Substitutions in an antibody Fv against a hydrogenase maturation factor

The starting design is an antibody Fv modelled against the strands and adjoining loops of a hydrogenase maturation factor from Sulfolobaceae.

Target sequence: MCLSFPARVVQVEDPIAFVDYGNNVIEPVLLNGFEDIKEGDYVVVSYGMIMEKISEEEFREMLKYEEELARVVQDV

Starting design: VH: EVQLVQSGAEVKKPGASVKVSCKASGYTFILDSIHWVRQAPGQGLEWIGYIFLGNGRTTYRRKFQGRVTMTADTSTSTVYMELSSLRSEDTAVYYCAREDRRRFYIESLGYWGQGTLVTVSS VL: DVQVTQSPSSLSASVGDRVTITCRSSQSLLSSYGSNRLSWYLHKPGKAPQLLIYEASKRASGVPDRFSGSGSGTDFTLTISSLQPEDFATYYCQQGYDGPFTFGQGTKVEIK

Modelled complex:
Amino acid sequence: MCLSFPARVVQVEDPIAFVDYGNNVIEPVLLNGFEDIKEGDYVVVSYGMIMEKISEEEFREMLKYEEELARVVQDV
Amino acid sequence: EVQLVQSGAEVKKPGASVKVSCKASGYTFILDSIHWVRQAPGQGLEWIGYIFLGNGRTTYRRKFQGRVTMTADTSTSTVYMELSSLRSEDTAVYYCAREDRRRFYIESLGYWGQGTLVTVSS
Amino acid sequence: DVQVTQSPSSLSASVGDRVTITCRSSQSLLSSYGSNRLSWYLHKPGKAPQLLIYEASKRASGVPDRFSGSGSGTDFTLTISSLQPEDFATYYCQQGYDGPFTFGQGTKVEIK
Repeated sequence: MCLSFPARVVQVEDPIAFVDYGNNVIEPVLLNGFEDIKEGDYVVVSYGMIMEKISEEEFREMLKYEEELARVVQDV
Repeated sequence: EVQLVQSGAEVKKPGASVKVSCKASGYTFILDSIHWVRQAPGQGLEWIGYIFLGNGRTTYRRKFQGRVTMTADTSTSTVYMELSSLRSEDTAVYYCAREDRRRFYIESLGYWGQGTLVTVSS
Repeated sequence: DVQVTQSPSSLSASVGDRVTITCRSSQSLLSSYGSNRLSWYLHKPGKAPQLLIYEASKRASGVPDRFSGSGSGTDFTLTISSLQPEDFATYYCQQGYDGPFTFGQGTKVEIK
């Protein structure tokens, strides 16, 4: 099982992208051979590397799903 | 707290080269960029370029392209700036400065060395 | 290259005064991420420059709250709400968003 996290690119310094997971905390991830990642792009991160470039809509849906999952787990 | 400690003042003749060092105290952060900025007497701050510590890639202001070389020694946490073909107008205080992305200082210089005076006189 | 221009070039003020310095960029500094890539620095003779403001309006670590930044796009302002004796210095704006980093020409704040 692979845990995947949506993130937004803040800055690129090949071979590293600096990303924000939505709480204004910057983390480095590997570009993983992507040559078209730019500041402002939305991505999926696993294993400390970019796995996929996604749309803003896909990013928002992933955050929504994560919020719903966290709420269900905490309703005990 | 990270500090940047630079090498001492230099006096050089026109046509010579100078190599200024900048040592980061503490752990080496390969995710940082080290920038160089100078101030000539009576002038403002002038950006020279930077080196990315992750892979040693450099970017220089066009004015300095061909005369400046920046290198890094990650084992000693030290960055070097070498400026060649010195002229009297290169007389300035030279600063190294750190772009600290973990503090969210993106394209901002949050930590500065103490400065190195380079005097070029005949 | 992106140019940044400060105003005024110098000013005289007394302790307790409110001081305003402006910085105008030849191009927008609002990044695709949504942050304004404009910084403000304080510089005193014999000392290293000090970062005051990053992302146009955020205070750097350890900077007193009398320093504030504002603006977006091309027009930016640094405000010192109540000038202190240690604030007499030269102030620089700086951009690094597009192309080489560039500094404004500086604004010298002098005691009246």

HC and LC mark the binder's heavy and light chains, each numbered sequentially rather than by an antibody scheme; residues without a prefix belong to the target. All structures and binding outcomes here are computed, not measured.

HC L31 and HC F52 lie against a hydrophobic patch formed by I16, F18 and P28. Beside it, HC E99 and HC R101 hydrogen-bond to Q11, while HC Y50, HC R57 and HC R101 engage E13. The first light-chain loop, CDR-L1, meets R8, V10, D20 and E39. Each mutant is built on and compared with the best design so far, called the incumbent.

1. The LC R37Y mutant is predicted to bind more weakly than the starting design. In CDR-L1, the arginine hydrogen-bonds to the V10 backbone and forms a salt bridge with E39. The mutant cannot be placed reliably on the target, but a neutral tyrosine could not keep that charge pair, which may explain the loss.

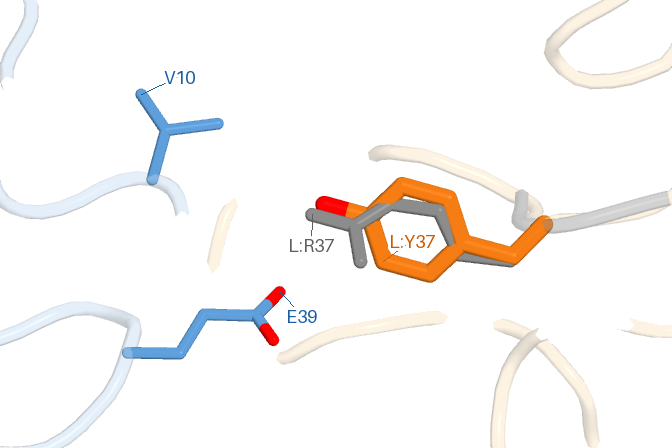
LC R37Y is overlaid on the earlier pose, with the old side chain gray, the new one orange, and target residues V10 and E39 blue. The close-ups each come from a single predicted structure, whose polar contacts are dashed; the discussion ignores those that don't recur across predictions.

2. With HC R102F + HC F104W, predicted engagement of the target wanes. Both positions lie in CDR-H3, where HC R102 has no stable contact and HC F104 rests on N24 and I26. The mutant's pose is uncertain, so added bulk and lost charge both remain possible causes.

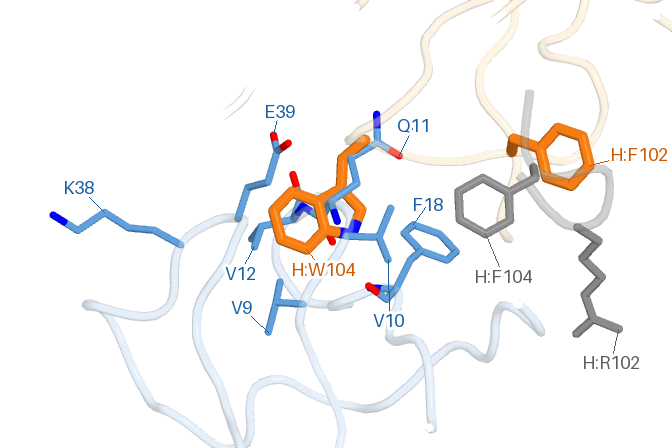
HC R102F + HC F104W is overlaid on the earlier pose, with target residues including V10, Q11, F18 and E39.

3. For HC E99D + LC R37N, modelled binding deteriorates. The original side chains reach Q11 from the heavy chain and V10 and E39 from the light. Both replacements are shorter and may fall short of these partners, although there is no dependable pose to confirm it.

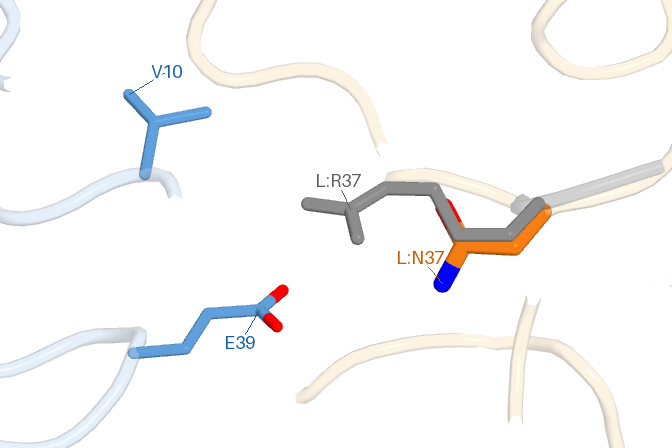
LC R37N is overlaid on the earlier pose beside target V10 and E39.

4. The computed affinity of HC E99L + HC F104G decreases. Leucine cannot make the side-chain hydrogen bond to Q11, and glycine removes the ring that lies on N24 and I26. The model settles on no clear placement, and this pair alone cannot show which change is costly.

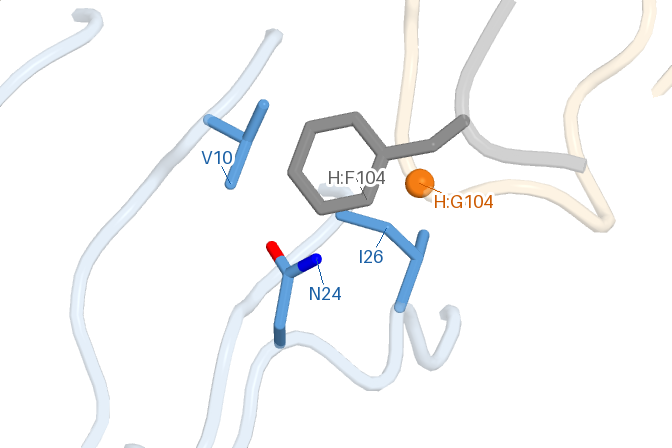
HC F104G is overlaid on the earlier pose with target V10, N24 and I26.

5. HC L31Y + LC G99K gives a predicted gain in affinity and becomes the incumbent. In CDR-H1, tyrosine covers F18 and P28 as leucine did, while LC position 99, in CDR-L3, has no lasting contact before or after. Elsewhere, HC F52 gains F18, HC I106 gains V10, and HC E107 hydrogen-bonds to Q11. An aromatic ring plausibly fits the hydrophobic patch better, but neither substitution is tested alone.

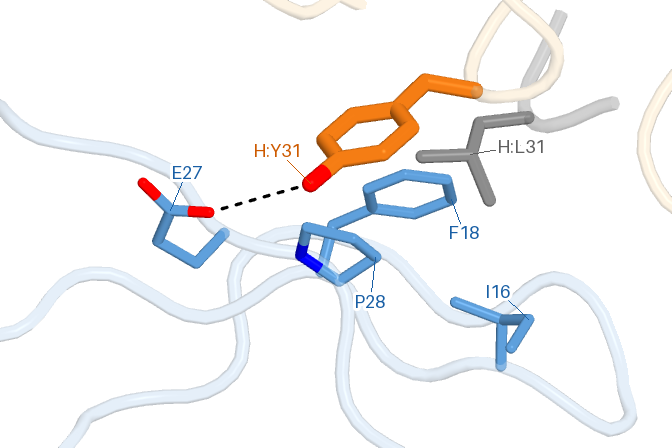
HC L31Y is shown with target I16, F18, E27 and P28.

6. HC E99R is expected to make a far looser binder than the incumbent. The glutamate accepts a hydrogen bond from Q11, and no credible pose emerges with arginine. A longer, positive side chain probably suits this site poorly, since HC R101 already engages the same glutamine.

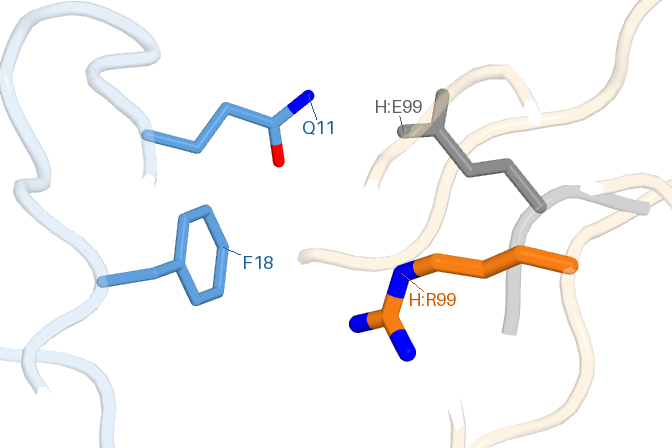
HC E99R is overlaid on the earlier pose near target Q11 and F18.

7. Evaluated alone, HC F104G is predicted to bind more strongly and is carried forward. Glycine gives up N24 and only grazes I26; HC R102 now reaches P28, while HC F52 loses F18. Removing the ring may let CDR-H3 settle more favorably. This points to HC E99L as the liability in mutant 4, although the background differs.

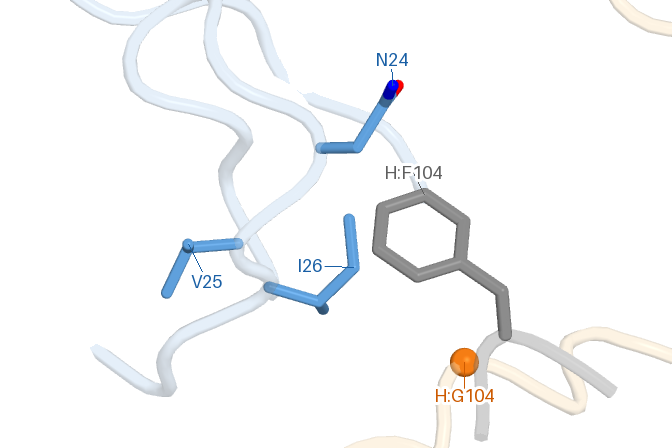
HC F104G is shown with target N24, V25 and I26.

8. Modelled engagement intensifies with HC N55S + LC S31G + LC Y33F, the new incumbent. The first two substitutions surrender hydrogen bonds to the D14 backbone and E39, respectively. LC F33 loses the tyrosine's bonds to D20 and R8, but stays against R8 and V10 and trades E39 for G40 and Y42. LC S32 switches its hydrogen bonding from R8 to E39, and HC F52 regains F18. Better nonpolar packing may outweigh the lost bonds, though the credit cannot be divided.

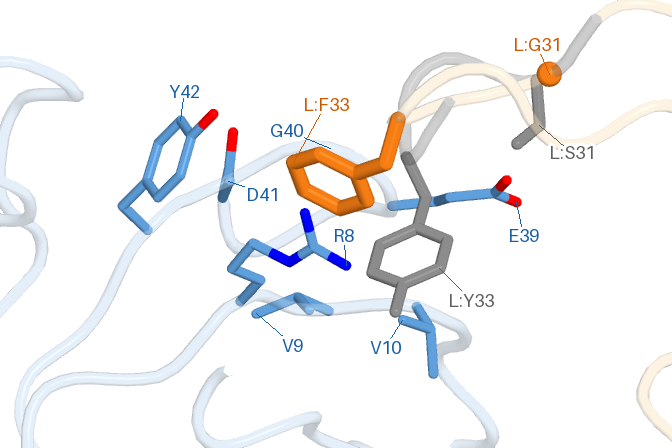
LC S31G + LC Y33F is shown with target residues including R8, V10, E39, G40 and Y42.

9. With HC F52M, predicted binding deteriorates sharply. This CDR-H2 phenylalanine spans E13, I16 and F18. The mutant has no trustworthy pose, but methionine is also hydrophobic, so the result suggests that the site needs the flat, rigid shape of a ring.

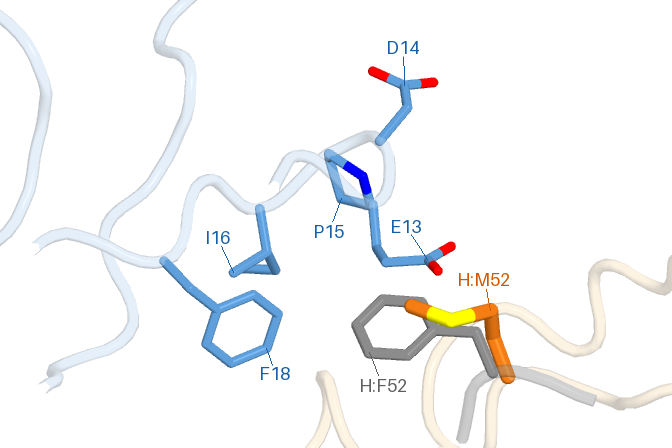
HC F52M is overlaid on the earlier pose with target residues including E13, I16 and F18.

10. The computed affinity of HC S55A + LC G31E decreases greatly. HC S55 only brushes D14 and P15, and LC G31 only brushes E39. Placing a glutamate beside E39 could cause repulsion, but the mutant's placement is unresolved and the alanine may contribute.

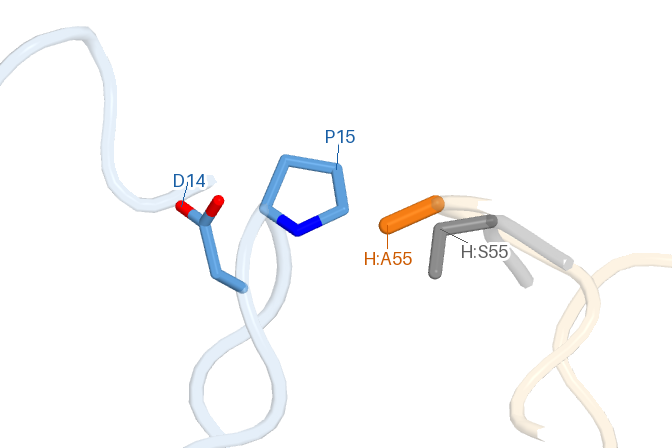
HC S55A is overlaid on the earlier pose beside target D14 and P15.

11. HC G54F yields a predicted affinity gain and is kept. Where glycine made no consistent contact, phenylalanine extends from CDR-H2 onto P15 and I16. Covering more of the hydrophobic patch apparently outweighs the loss of contact between HC R102 and P28.

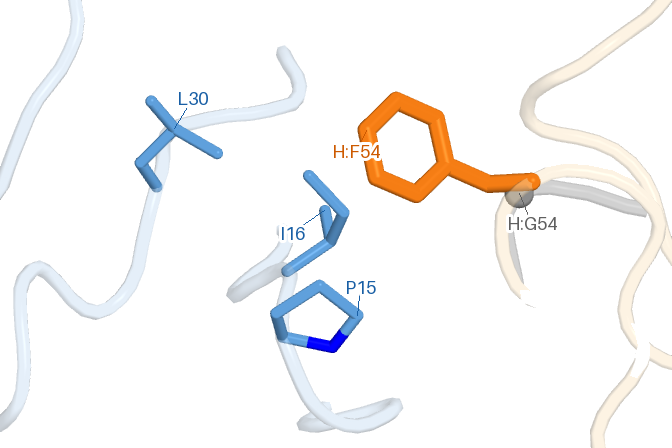
HC G54F is shown with target P15, I16 and L30.

12. HC S55N + HC R101P + LC F33Y is expected to make a much looser binder. The two reversions restore hydrogen bonds to D14, R8 and D20, and HC R57 gains a salt bridge with E13. Proline, however, keeps only F18, losing the arginine's hydrogen bond to Q11 and salt bridge with E13. That loss is a likely cause, though the packing on G40 and Y42 also goes, as does that of HC F52 on F18.

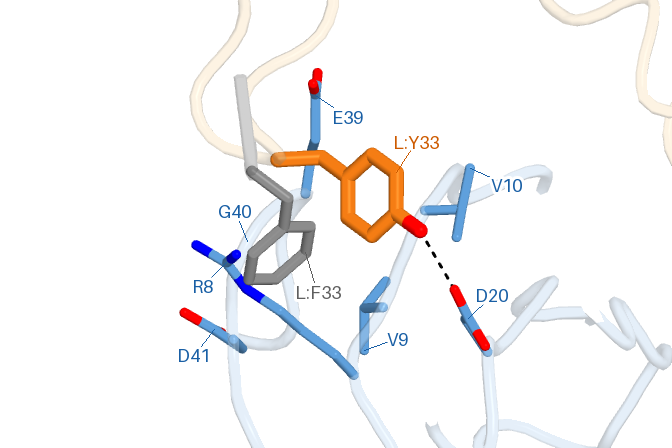
LC F33Y is shown with target residues including R8, V10, D20 and E39.

13. The LC S32Y mutant is predicted to bind more weakly than the incumbent. Serine hydrogen-bonds to E39 through both backbone and side chain, whereas tyrosine merely leans on E39 and G40. A salt bridge between HC R102 and E27 also disappears. A small polar residue seems better matched to this carboxylate.

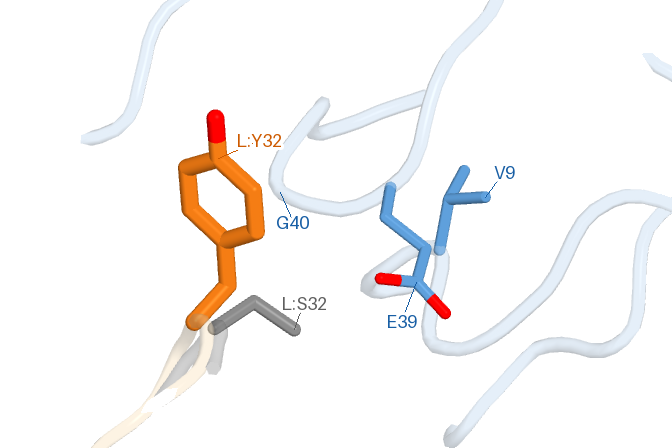
LC S32Y is shown with target V9, E39 and G40.

14. With HC R57K, modelled engagement persists about unchanged, and the incumbent stays. The CDR-H2 arginine by now pairs with D14, while lysine finds no regular partner. That salt bridge evidently adds little, perhaps because water competes for both charges.

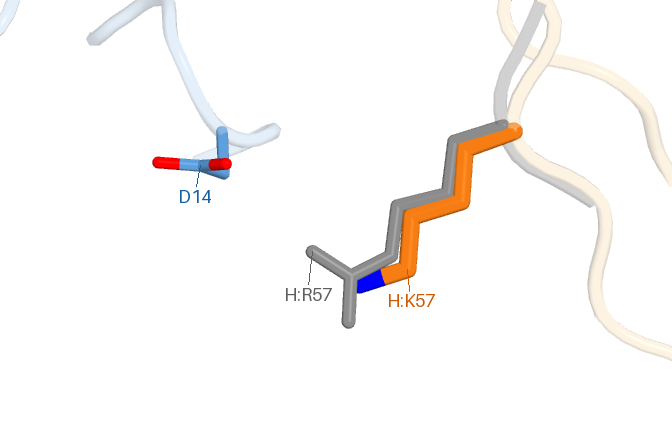
HC R57K is shown with target D14.

15. For HC E107D, predicted binding holds roughly steady, and the substitution is not adopted. Aspartate keeps the hydrogen bond from CDR-H3 to Q11 and no longer sits close to the like charge of E39. Either acid appears to serve, with no clear benefit from easing that repulsion.

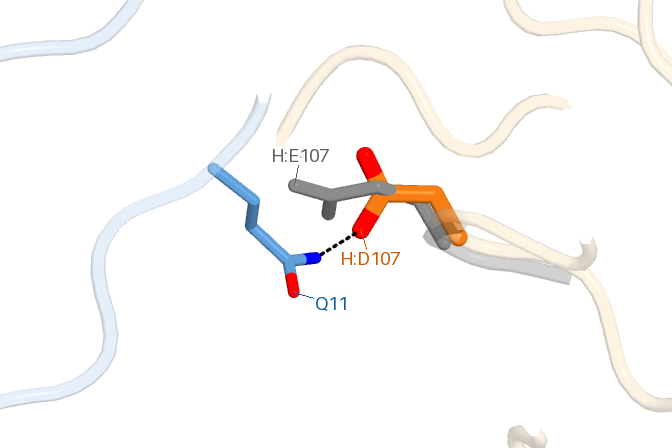
HC E107D is shown with target Q11.

16. The computed affinity of HC S55R + LC F33E falls steeply. Glutamate replaces the ring lying on R8, V10, G40 and Y42, and arginine adds bulk where serine skims D14 and P15. No reliable pose is found. Exchanging nonpolar packing for negative charge near E39 is a plausible cause, but the two effects are not separated.

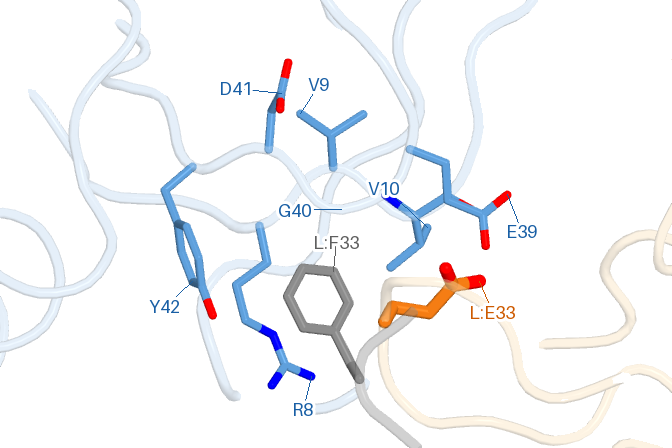
LC F33E is overlaid on the earlier pose with target residues including R8, V10, E39 and Y42.

17. HC R101P + LC F101Y gives a large predicted loss of affinity. The CDR-L3 position has no persistent contact with either ring. Proline again retains F18 but abandons Q11 and E13, and neighboring contacts shift: HC I106 moves from Q11 to V10, and HC R102 from E27 to F18 and P28. Both mutants containing HC R101P fare far worse, which implicates it without isolating it.

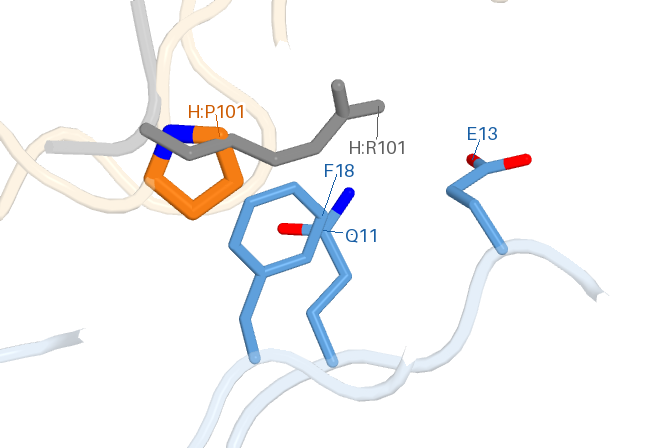
HC R101P is shown with target Q11, E13 and F18.

The best design is mutant 11, which carries HC L31Y + HC G54F + HC N55S + HC F104G + LC S31G + LC Y33F + LC G99K. It is predicted to bind far better than the start, with moderate confidence in the modelled interface.

Final design: VH: EVQLVQSGAEVKKPGASVKVSCKASGYTFIYDSIHWVRQAPGQGLEWIGYIFLFSGRTTYRRKFQGRVTMTADTSTSTVYMELSSLRSEDTAVYYCAREDRRRGYIESLGYWGQGTLVTVSS VL: DVQVTQSPSSLSASVGDRVTITCRSSQSLLGSFGSNRLSWYLHKPGKAPQLLIYEASKRASGVPDRFSGSGSGTDFTLTISSLQPEDFATYYCQQGYDKPFTFGQGTKVEIK

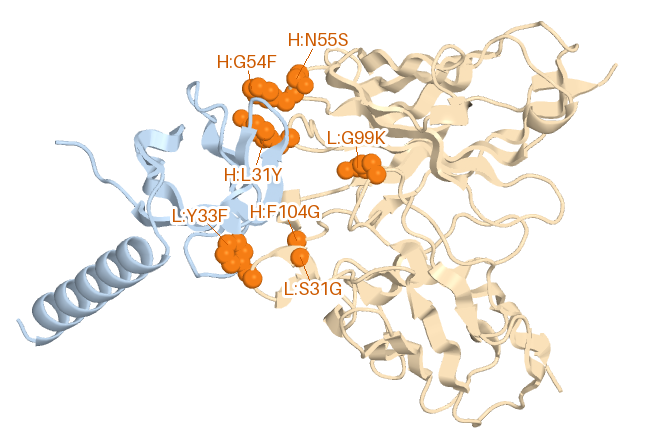
The final complex is shown with the target pale blue, the binder pale orange, and side chains that differ from the start as orange spheres.

The predictions favor aromatic rings over the target's hydrophobic patch of P15, I16, F18 and P28. Single substitutions support HC F52 and HC F54, while HC Y31 is supported only as part of a pair. At Q11 and E13, they favor a polar network of HC E99, HC R101 and an acid at HC position 107, joined by the untested HC Y50. In CDR-L1, they favor the positive LC R37 and the small, polar LC S32 facing E39, with LC F33 lying across R8, V10, G40 and Y42.

Glycine is preferred to phenylalanine at HC position 104, and either arginine or lysine serves at HC position 57. The changes to avoid are removing the ring of HC F52, replacing HC E99 or LC R37, and putting a bulky ring at LC position 32. On the less direct evidence of combined substitutions, the predictions also disfavor proline at HC position 101 and new acidic side chains near E39.